Designing a nanobody against a Sphingobium DUF3240 protein

How can a binder grip a surface that mixes acidic and basic side chains with exposed backbone? Polar groups give up water when buried, so they need well-placed partners, and a charge that suits one patch may be repelled by the next. This is the problem posed by a largely helical site on a DUF3240 domain-containing protein from Sphingobium. All structures and binding outcomes here are computed predictions rather than laboratory measurements.

Target sequence: MSRLVLTIFCAASDGQTIAAALRDALDAPVHLRREDVLGRDFGDAGTGERVAGTLLRMAVEVEIMARQVAEAVETARRARRRLPFRWRTVAMLDGGRVE

Starting nanobody (VHH) sequence: QVQLVESGGGLVRTGGSLRLSCAASGSSLSNQNIKWYRQAPGLQREWIATIRYKGENYYASSVEGRFTGSRENEETVYLYLNNLEPEDTAVYYCEVYDKSTGAYYWGQGTQVTVSS

Numbering runs sequentially along each chain rather than following an antibody scheme. The site includes target D24 to D27 and a helix running through R67 to R78. The nanobody meets it with framework residues and all three binding loops, CDR1 to CDR3. Every replacement is made in the current lead, the best binder design so far, which is initially the starting sequence.

Design 1. Problem: Is predicted binding enhanced by Y58I? Solution: Yes, it is enhanced. In CDR2, Y58 rests against target T75 and R78, whereas I58 touches only R78, and binder W106 also loses contact with target R67. A compact nonpolar side chain may fit the helix better, though the contacts alone do not explain the gain. Y58I is carried forward.

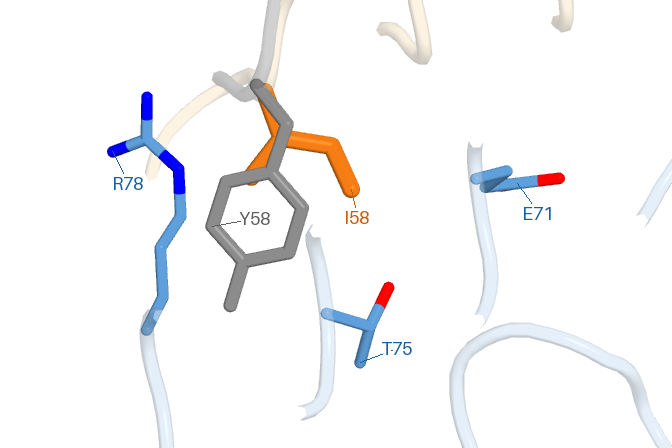
Y58I near target E71, T75 and R78, with the old side chain gray, the new one orange and target residues blue. Dashes in these pictures mark polar contacts in a single prediction; some don't hold up in repeat predictions, and the text doesn't count them.

Design 2. Problem: With N33I+E95W+Y97R, is the binder predicted to become less sticky? Solution: Yes, far less sticky, and no reliable pose emerges. In the lead, N33 in CDR1 hydrogen-bonds to the backbone of target D24. In CDR3, E95 forms a salt bridge with target R67, and Y97 lies against target D27. Isoleucine and tryptophan cannot reproduce those polar pairings, but no single replacement can be blamed.

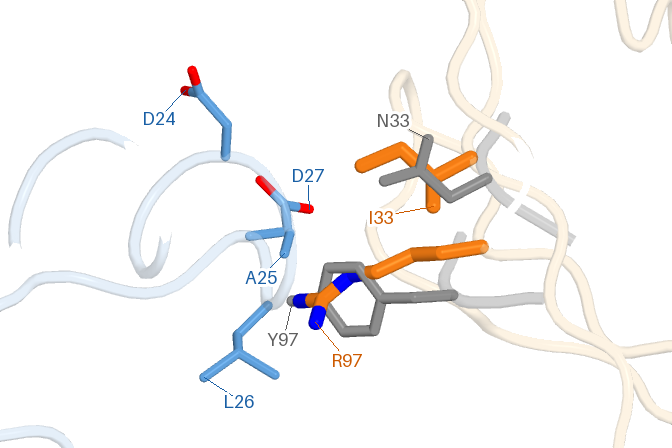
N33I and Y97R near target D24, A25, L26 and D27.

Design 3. Problem: Only designs that improve predicted binding are kept. Does R52L qualify? Solution: It qualifies; predicted binding goes up. R52 in CDR2 has no lasting target contact, while L52 settles against target A25. Binder N57 also gains a backbone hydrogen bond to target R78. Leucine plausibly suits the alanine methyl group better than a long, charged side chain does. R52L joins Y58I in the lead.

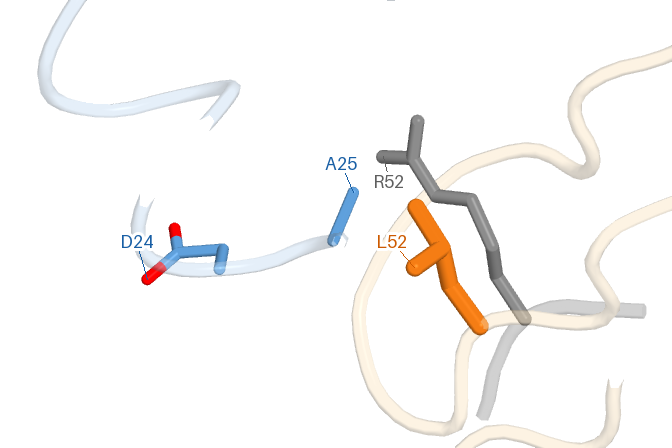
R52L near target D24 and A25.

Design 4. Problem: Is N33R+T50Q+Y59F modelled as a stronger binder than the current lead, or a weaker one? Solution: A much weaker one, with no dependable pose. In the lead, N33 bonds to the target D24 backbone. In CDR2, T50 hydrogen-bonds to target E71, and Y59 only grazes target E74. Longer side chains at 33 and 50 may crowd these close pairings, although their effects cannot be separated.

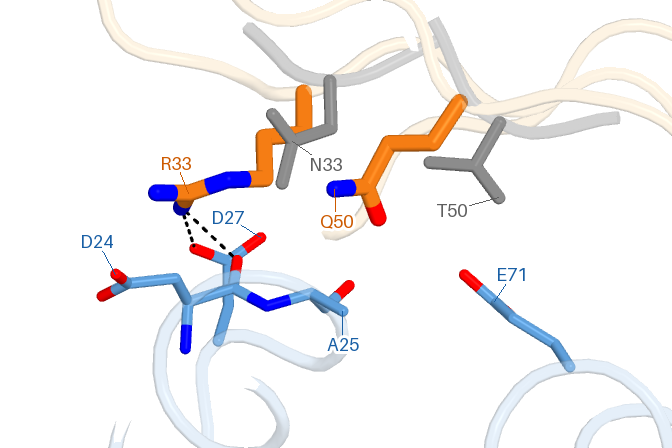
N33R and T50Q near target D24, A25, D27 and E71.

Design 5. Problem: Is the T50N version expected to be a better binder than the current lead? Solution: No, they are on par. Like threonine, asparagine hydrogen-bonds to target E71. It also presses against that residue and bonds to the backbone of target A25. The extra contacts bring no clear gain, perhaps because burying an amide has its own cost. The lead keeps T50.

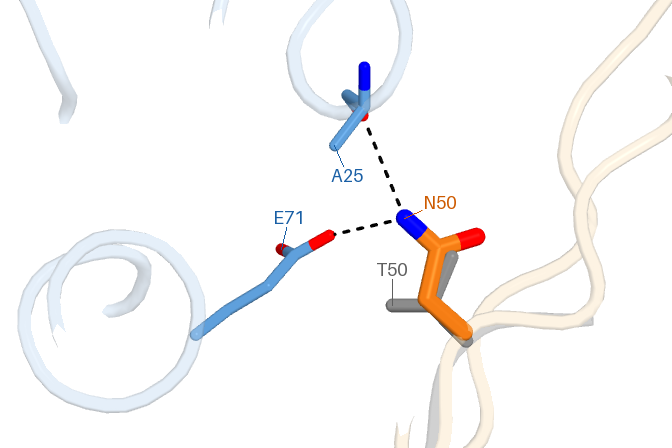
T50N near target A25 and E71.

Design 6. Problem: Does N33D+L52E+Y97F enhance predicted binding? Solution: No, it is greatly diminished, and the binder cannot be placed with confidence. The lead's N33, L52 and Y97 meet target D24, A25 and D27, respectively. Adding carboxylates beside this acidic stretch probably causes repulsion, but the loss of the Y97 hydroxyl could also contribute.

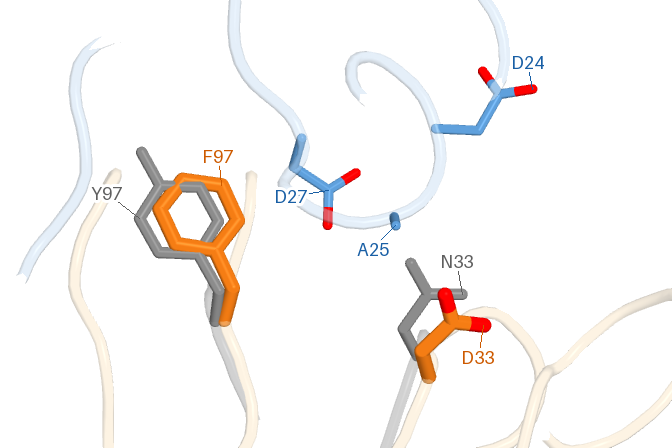
N33D and Y97F near target D24, A25 and D27.

Design 7. Problem: Does I58V make the binder less sticky in the model? Solution: No, it is about equally sticky. In the current lead, I58 sits against target E74 and T75, whereas V58 sits against E74 and R78. Both side chains are branched and nonpolar, and that character seems to matter more than the exact neighbours. I58 stays.

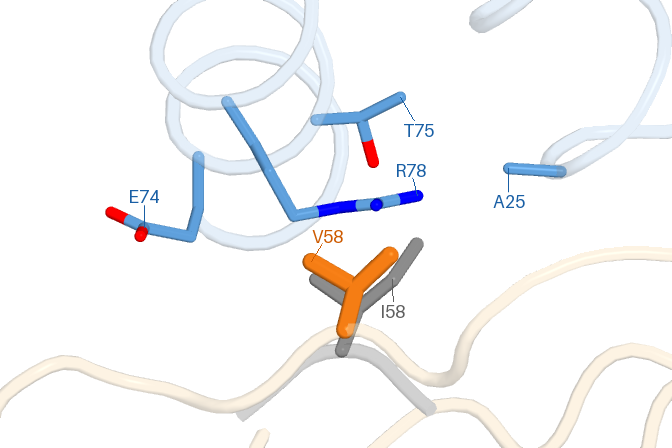
I58V near target A25, E74, T75 and R78.

Design 8. Problem: Does T50K qualify as an improvement in predicted binding? Solution: It does not; predicted binding falls steeply, leaving no trustworthy pose. Swapping the hydrogen bond to target E71 for a salt bridge looks attractive, but binder K35 already pairs with E71. A long lysine may lack room here and would bring like charges together.

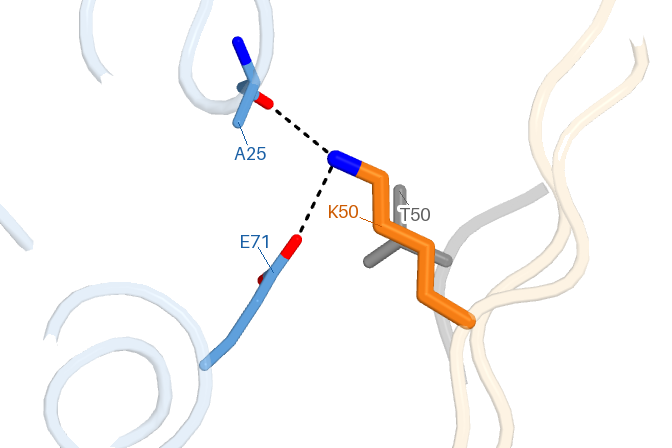
T50K near target A25 and E71.

Design 9. Problem: Which better describes I58D in the model, stronger or weaker than the current lead? Solution: Much weaker, with its placement unresolved. I58 covers target E74 and T75. Aspartate would replace that nonpolar surface with a negative charge beside E74, a likely penalty that nearby target R78 does not appear to offset.

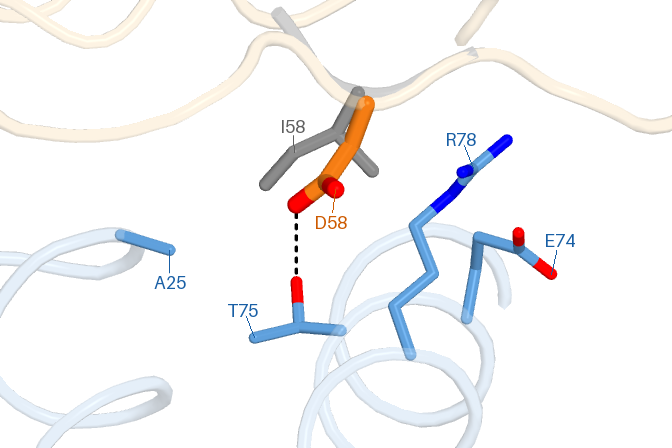
I58D near target A25, E74, T75 and R78.

Design 10. Problem: Is Y104R predicted to be a better binder than the current lead? Solution: No, it is a poorer binder. Y104 in CDR3 hydrogen-bonds to target Q68. R104 instead leans on target M65 and brings its positive charge close to target R67. The lost bond and the repulsion probably outweigh the methionine contact.

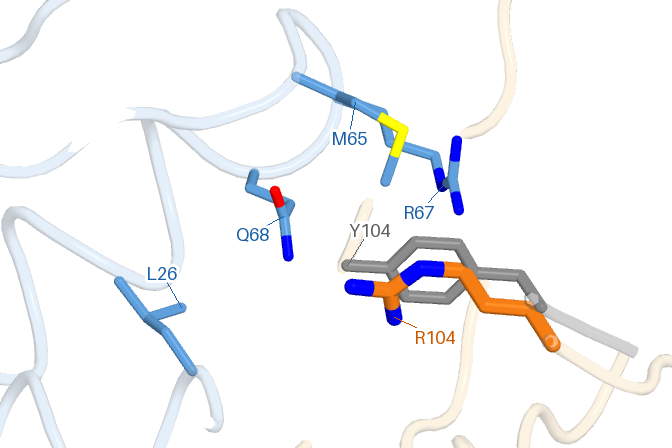
Y104R near target L26, M65, R67 and Q68.

Design 11. Problem: Is predicted binding enhanced by T50S? Solution: No, it is essentially unaltered. Serine preserves the hydrogen bond to target E71, although binder N57 loses its backbone bond to target R78. Threonine, asparagine and serine perform alike, suggesting that a short, neutral hydrogen-bond donor is enough. T50 is retained.

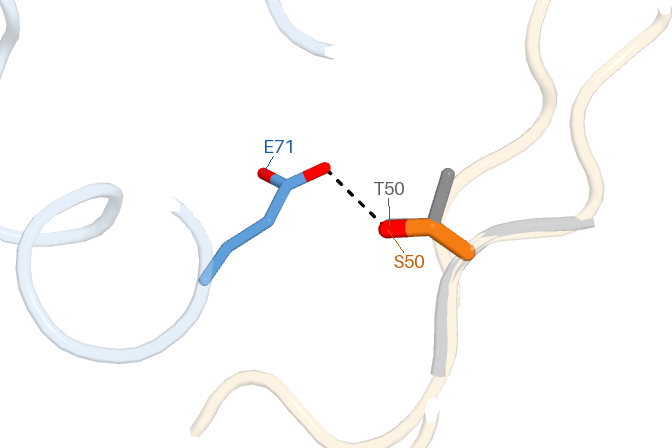
T50S near target E71.

Design 12. Problem: With N31P+Y53R+N57P, is the binder expected to become less sticky? Solution: No, it is predicted to be stickier. In CDR2, Y53 has no stable target contact, but R53 forms a salt bridge with target D27. P57 keeps the backbone bond to target R78, while binder E56 loses a salt bridge to that residue. Position 31 in CDR1 has no persistent contact before or after. The new charge pair may help, as may loop stiffening by the prolines, but none is tested alone. All three replacements enter the lead.

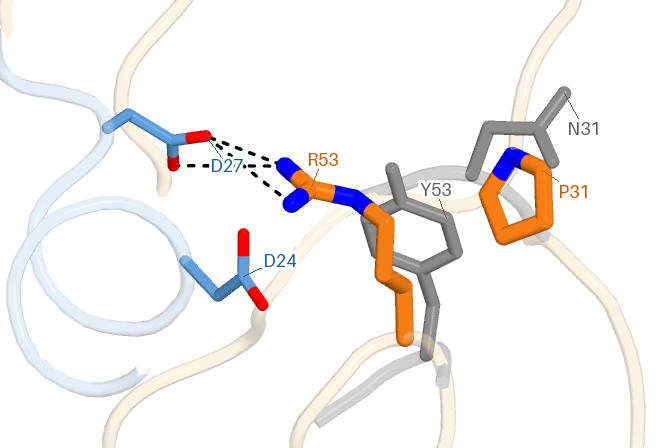
Y53R and N31P near target D24 and D27.

Design 13. Problem: Does N33R+Y59F+Y104P earn a place by improving predicted binding? Solution: It does not; predicted binding drops sharply, and no convincing pose is found. In the current lead, N33 bonds to the backbone of target D24 and A25, and also to D27. Y104 contacts target M65 and Q68, while Y59 merely brushes E74. Arginine may overfill position 33, and proline cannot supply tyrosine's hydrogen bond, but the blame cannot be divided.

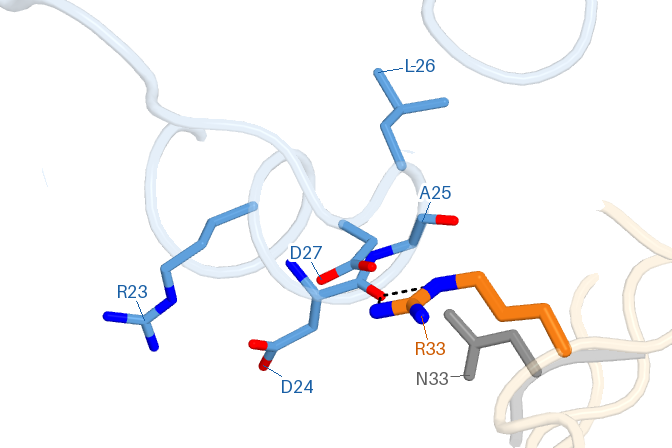
N33R near target R23, D24, A25, L26 and D27.

Design 14. Problem: Is K35N a stronger or a weaker predicted binder than the current lead? Solution: A far weaker one, whose pose is uncertain. K35 in CDR1 lies along target E71, forms a salt bridge with it and hydrogen-bonds to the target A25 backbone. Asparagine is polar, but it probably lacks both the reach and the charge needed to link these parts of the site.

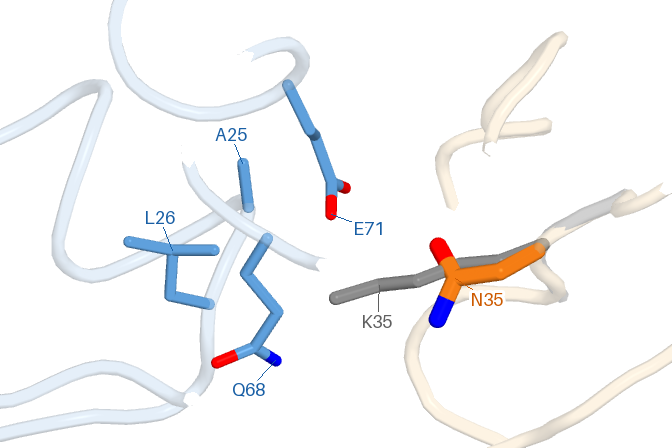
K35N, laid onto the earlier design's pose, near target A25, L26, Q68 and E71.

Design 15. Problem: Is K35T+Y59K+Y104R expected to bind better than the current lead? Solution: No, it is a much poorer predicted binder and has no reliable pose. It gives up the lysine that links target A25 and E71, the tyrosine that meets target M65 and Q68, and the tyrosine that skims target E74. Y104R is unfavorable alone in an earlier lead, and shortening residue 35 probably adds to the damage. The effect of Y59K is unknown.

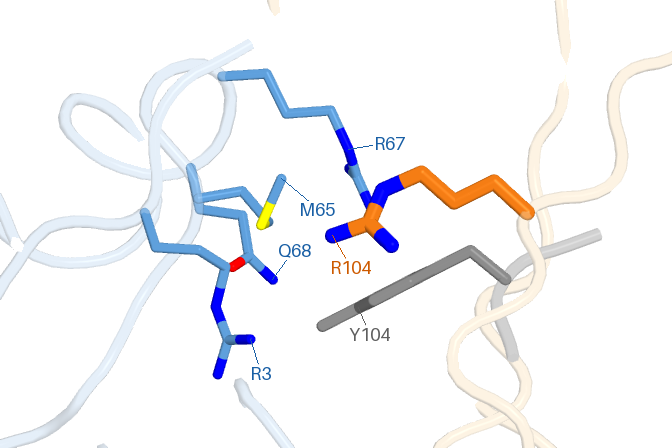
Y104R near target R3, M65, R67 and Q68.

Design 16. Problem: Does E95K enhance binding in the model? Solution: No, predicted binding is severely diminished. E95 forms a salt bridge with target R67, whereas K95 holds no consistent target contact. Reversing the charge probably turns attraction into repulsion. A new salt bridge between binder framework E64 and target R77 does not compensate.

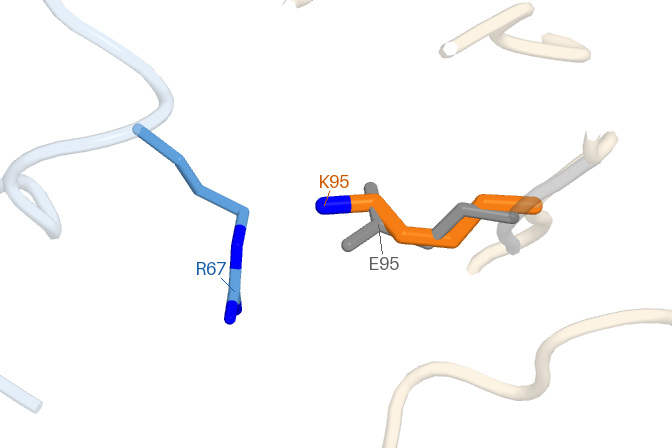
E95K near target R67.

Design 17. Problem: Is N33D predicted to make the binder less sticky? Solution: Yes, much less sticky, with no credible placement. The N33 amide can donate hydrogen bonds to the target D24 and A25 backbone and to D27. Aspartate has nearly the same shape but lacks the donor and adds a negative charge among acidic residues. This points to chemistry, beyond size alone, as a requirement here.

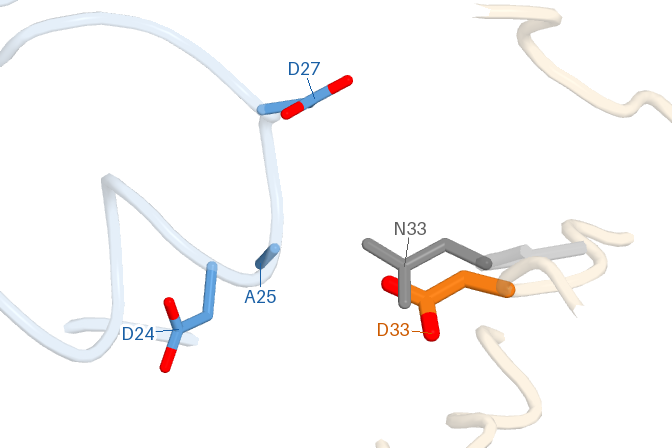
N33D near target D24, A25 and D27.

Design 18. Problem: Does N33Y qualify by raising predicted binding? Solution: It does not; predicted binding falls a long way, and the pose is left in doubt. Tyrosine can donate a hydrogen bond, but its hydroxyl sits at the far end of a bulky ring. It probably cannot reproduce the close fit of N33 against target D24, A25 and D27.

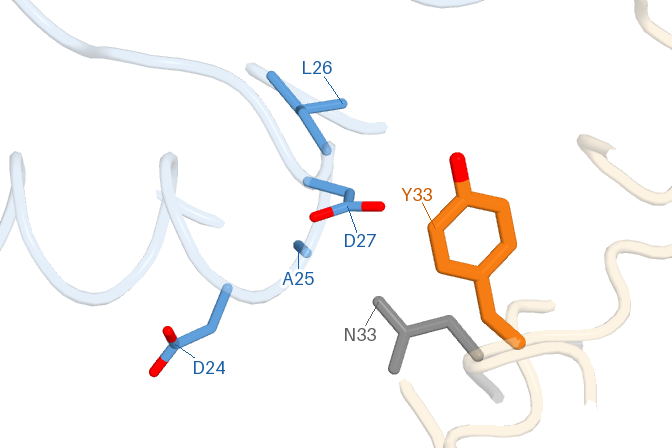
N33Y near target D24, A25, L26 and D27.

Design 19. Problem: Is K35I modelled as stronger or weaker than the current lead? Solution: Far weaker. I35 makes only glancing contact with target E71, losing both the salt bridge and the bond to the target A25 backbone. With neither polar asparagine nor nonpolar isoleucine able to stand in, the position seems to need lysine's length and charged tip.

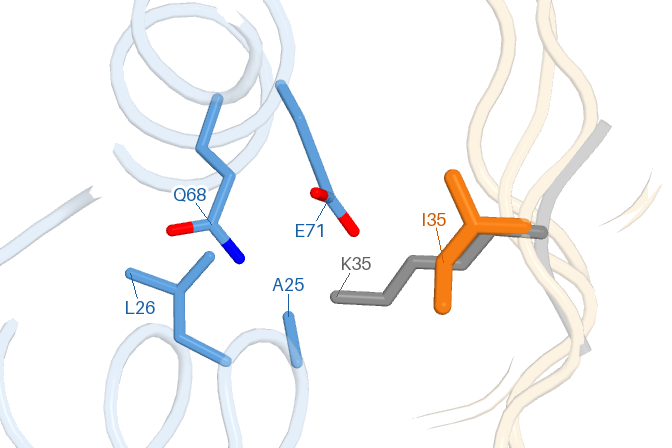
K35I near target A25, L26, Q68 and E71.

The best design overall is design 12, which carries N31P+R52L+Y53R+N57P+Y58I. Its predicted binding is far better than that of the starting nanobody, and its interface is modelled with confidence.

Final sequence: QVQLVESGGGLVRTGGSLRLSCAASGSSLSPQNIKWYRQAPGLQREWIATILRKGEPIYASSVEGRFTGSRENEETVYLYLNNLEPEDTAVYYCEVYDKSTGAYYWGQGTQVTVSS

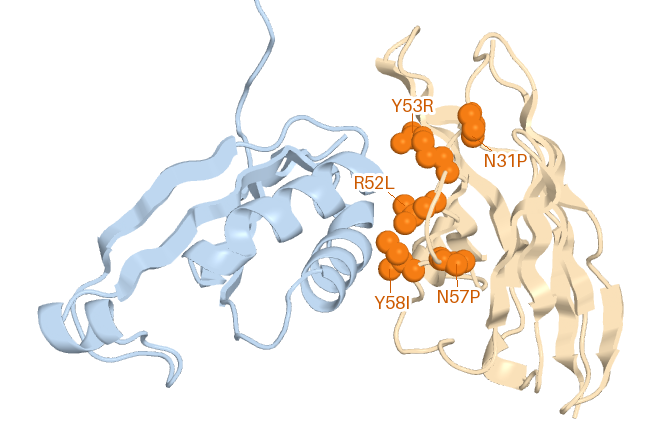
The final complex, with the target pale blue, the binder pale orange and side chains that differ from the start as orange spheres.

What does this target want from a binder? The predictions favor a precisely matched polar core: a small neutral amide at binder position 33 for target D24, A25 and D27, a lysine at 35 for the A25 backbone and E71, and a glutamate at 95 for R67. Position 50 accepts threonine, serine or asparagine facing E71, and tyrosine is preferred to arginine at 104, beside target M65 and Q68.

Around that core, the predictions favor leucine at 52 against target A25 and isoleucine or valine at 58 against the helix near E74. R53, which pairs with target D27, is favored as a set with P31 and P57. Binder Y37 and W106 cover target R67, W47 covers A70, E71 and E74, and Y97 lies on D27, though none of these is tested alone. The models argue against negative charge at 33 or 58, positive charge at 50, 95 or 104, bulk at 33, and a short, uncharged side chain at 35.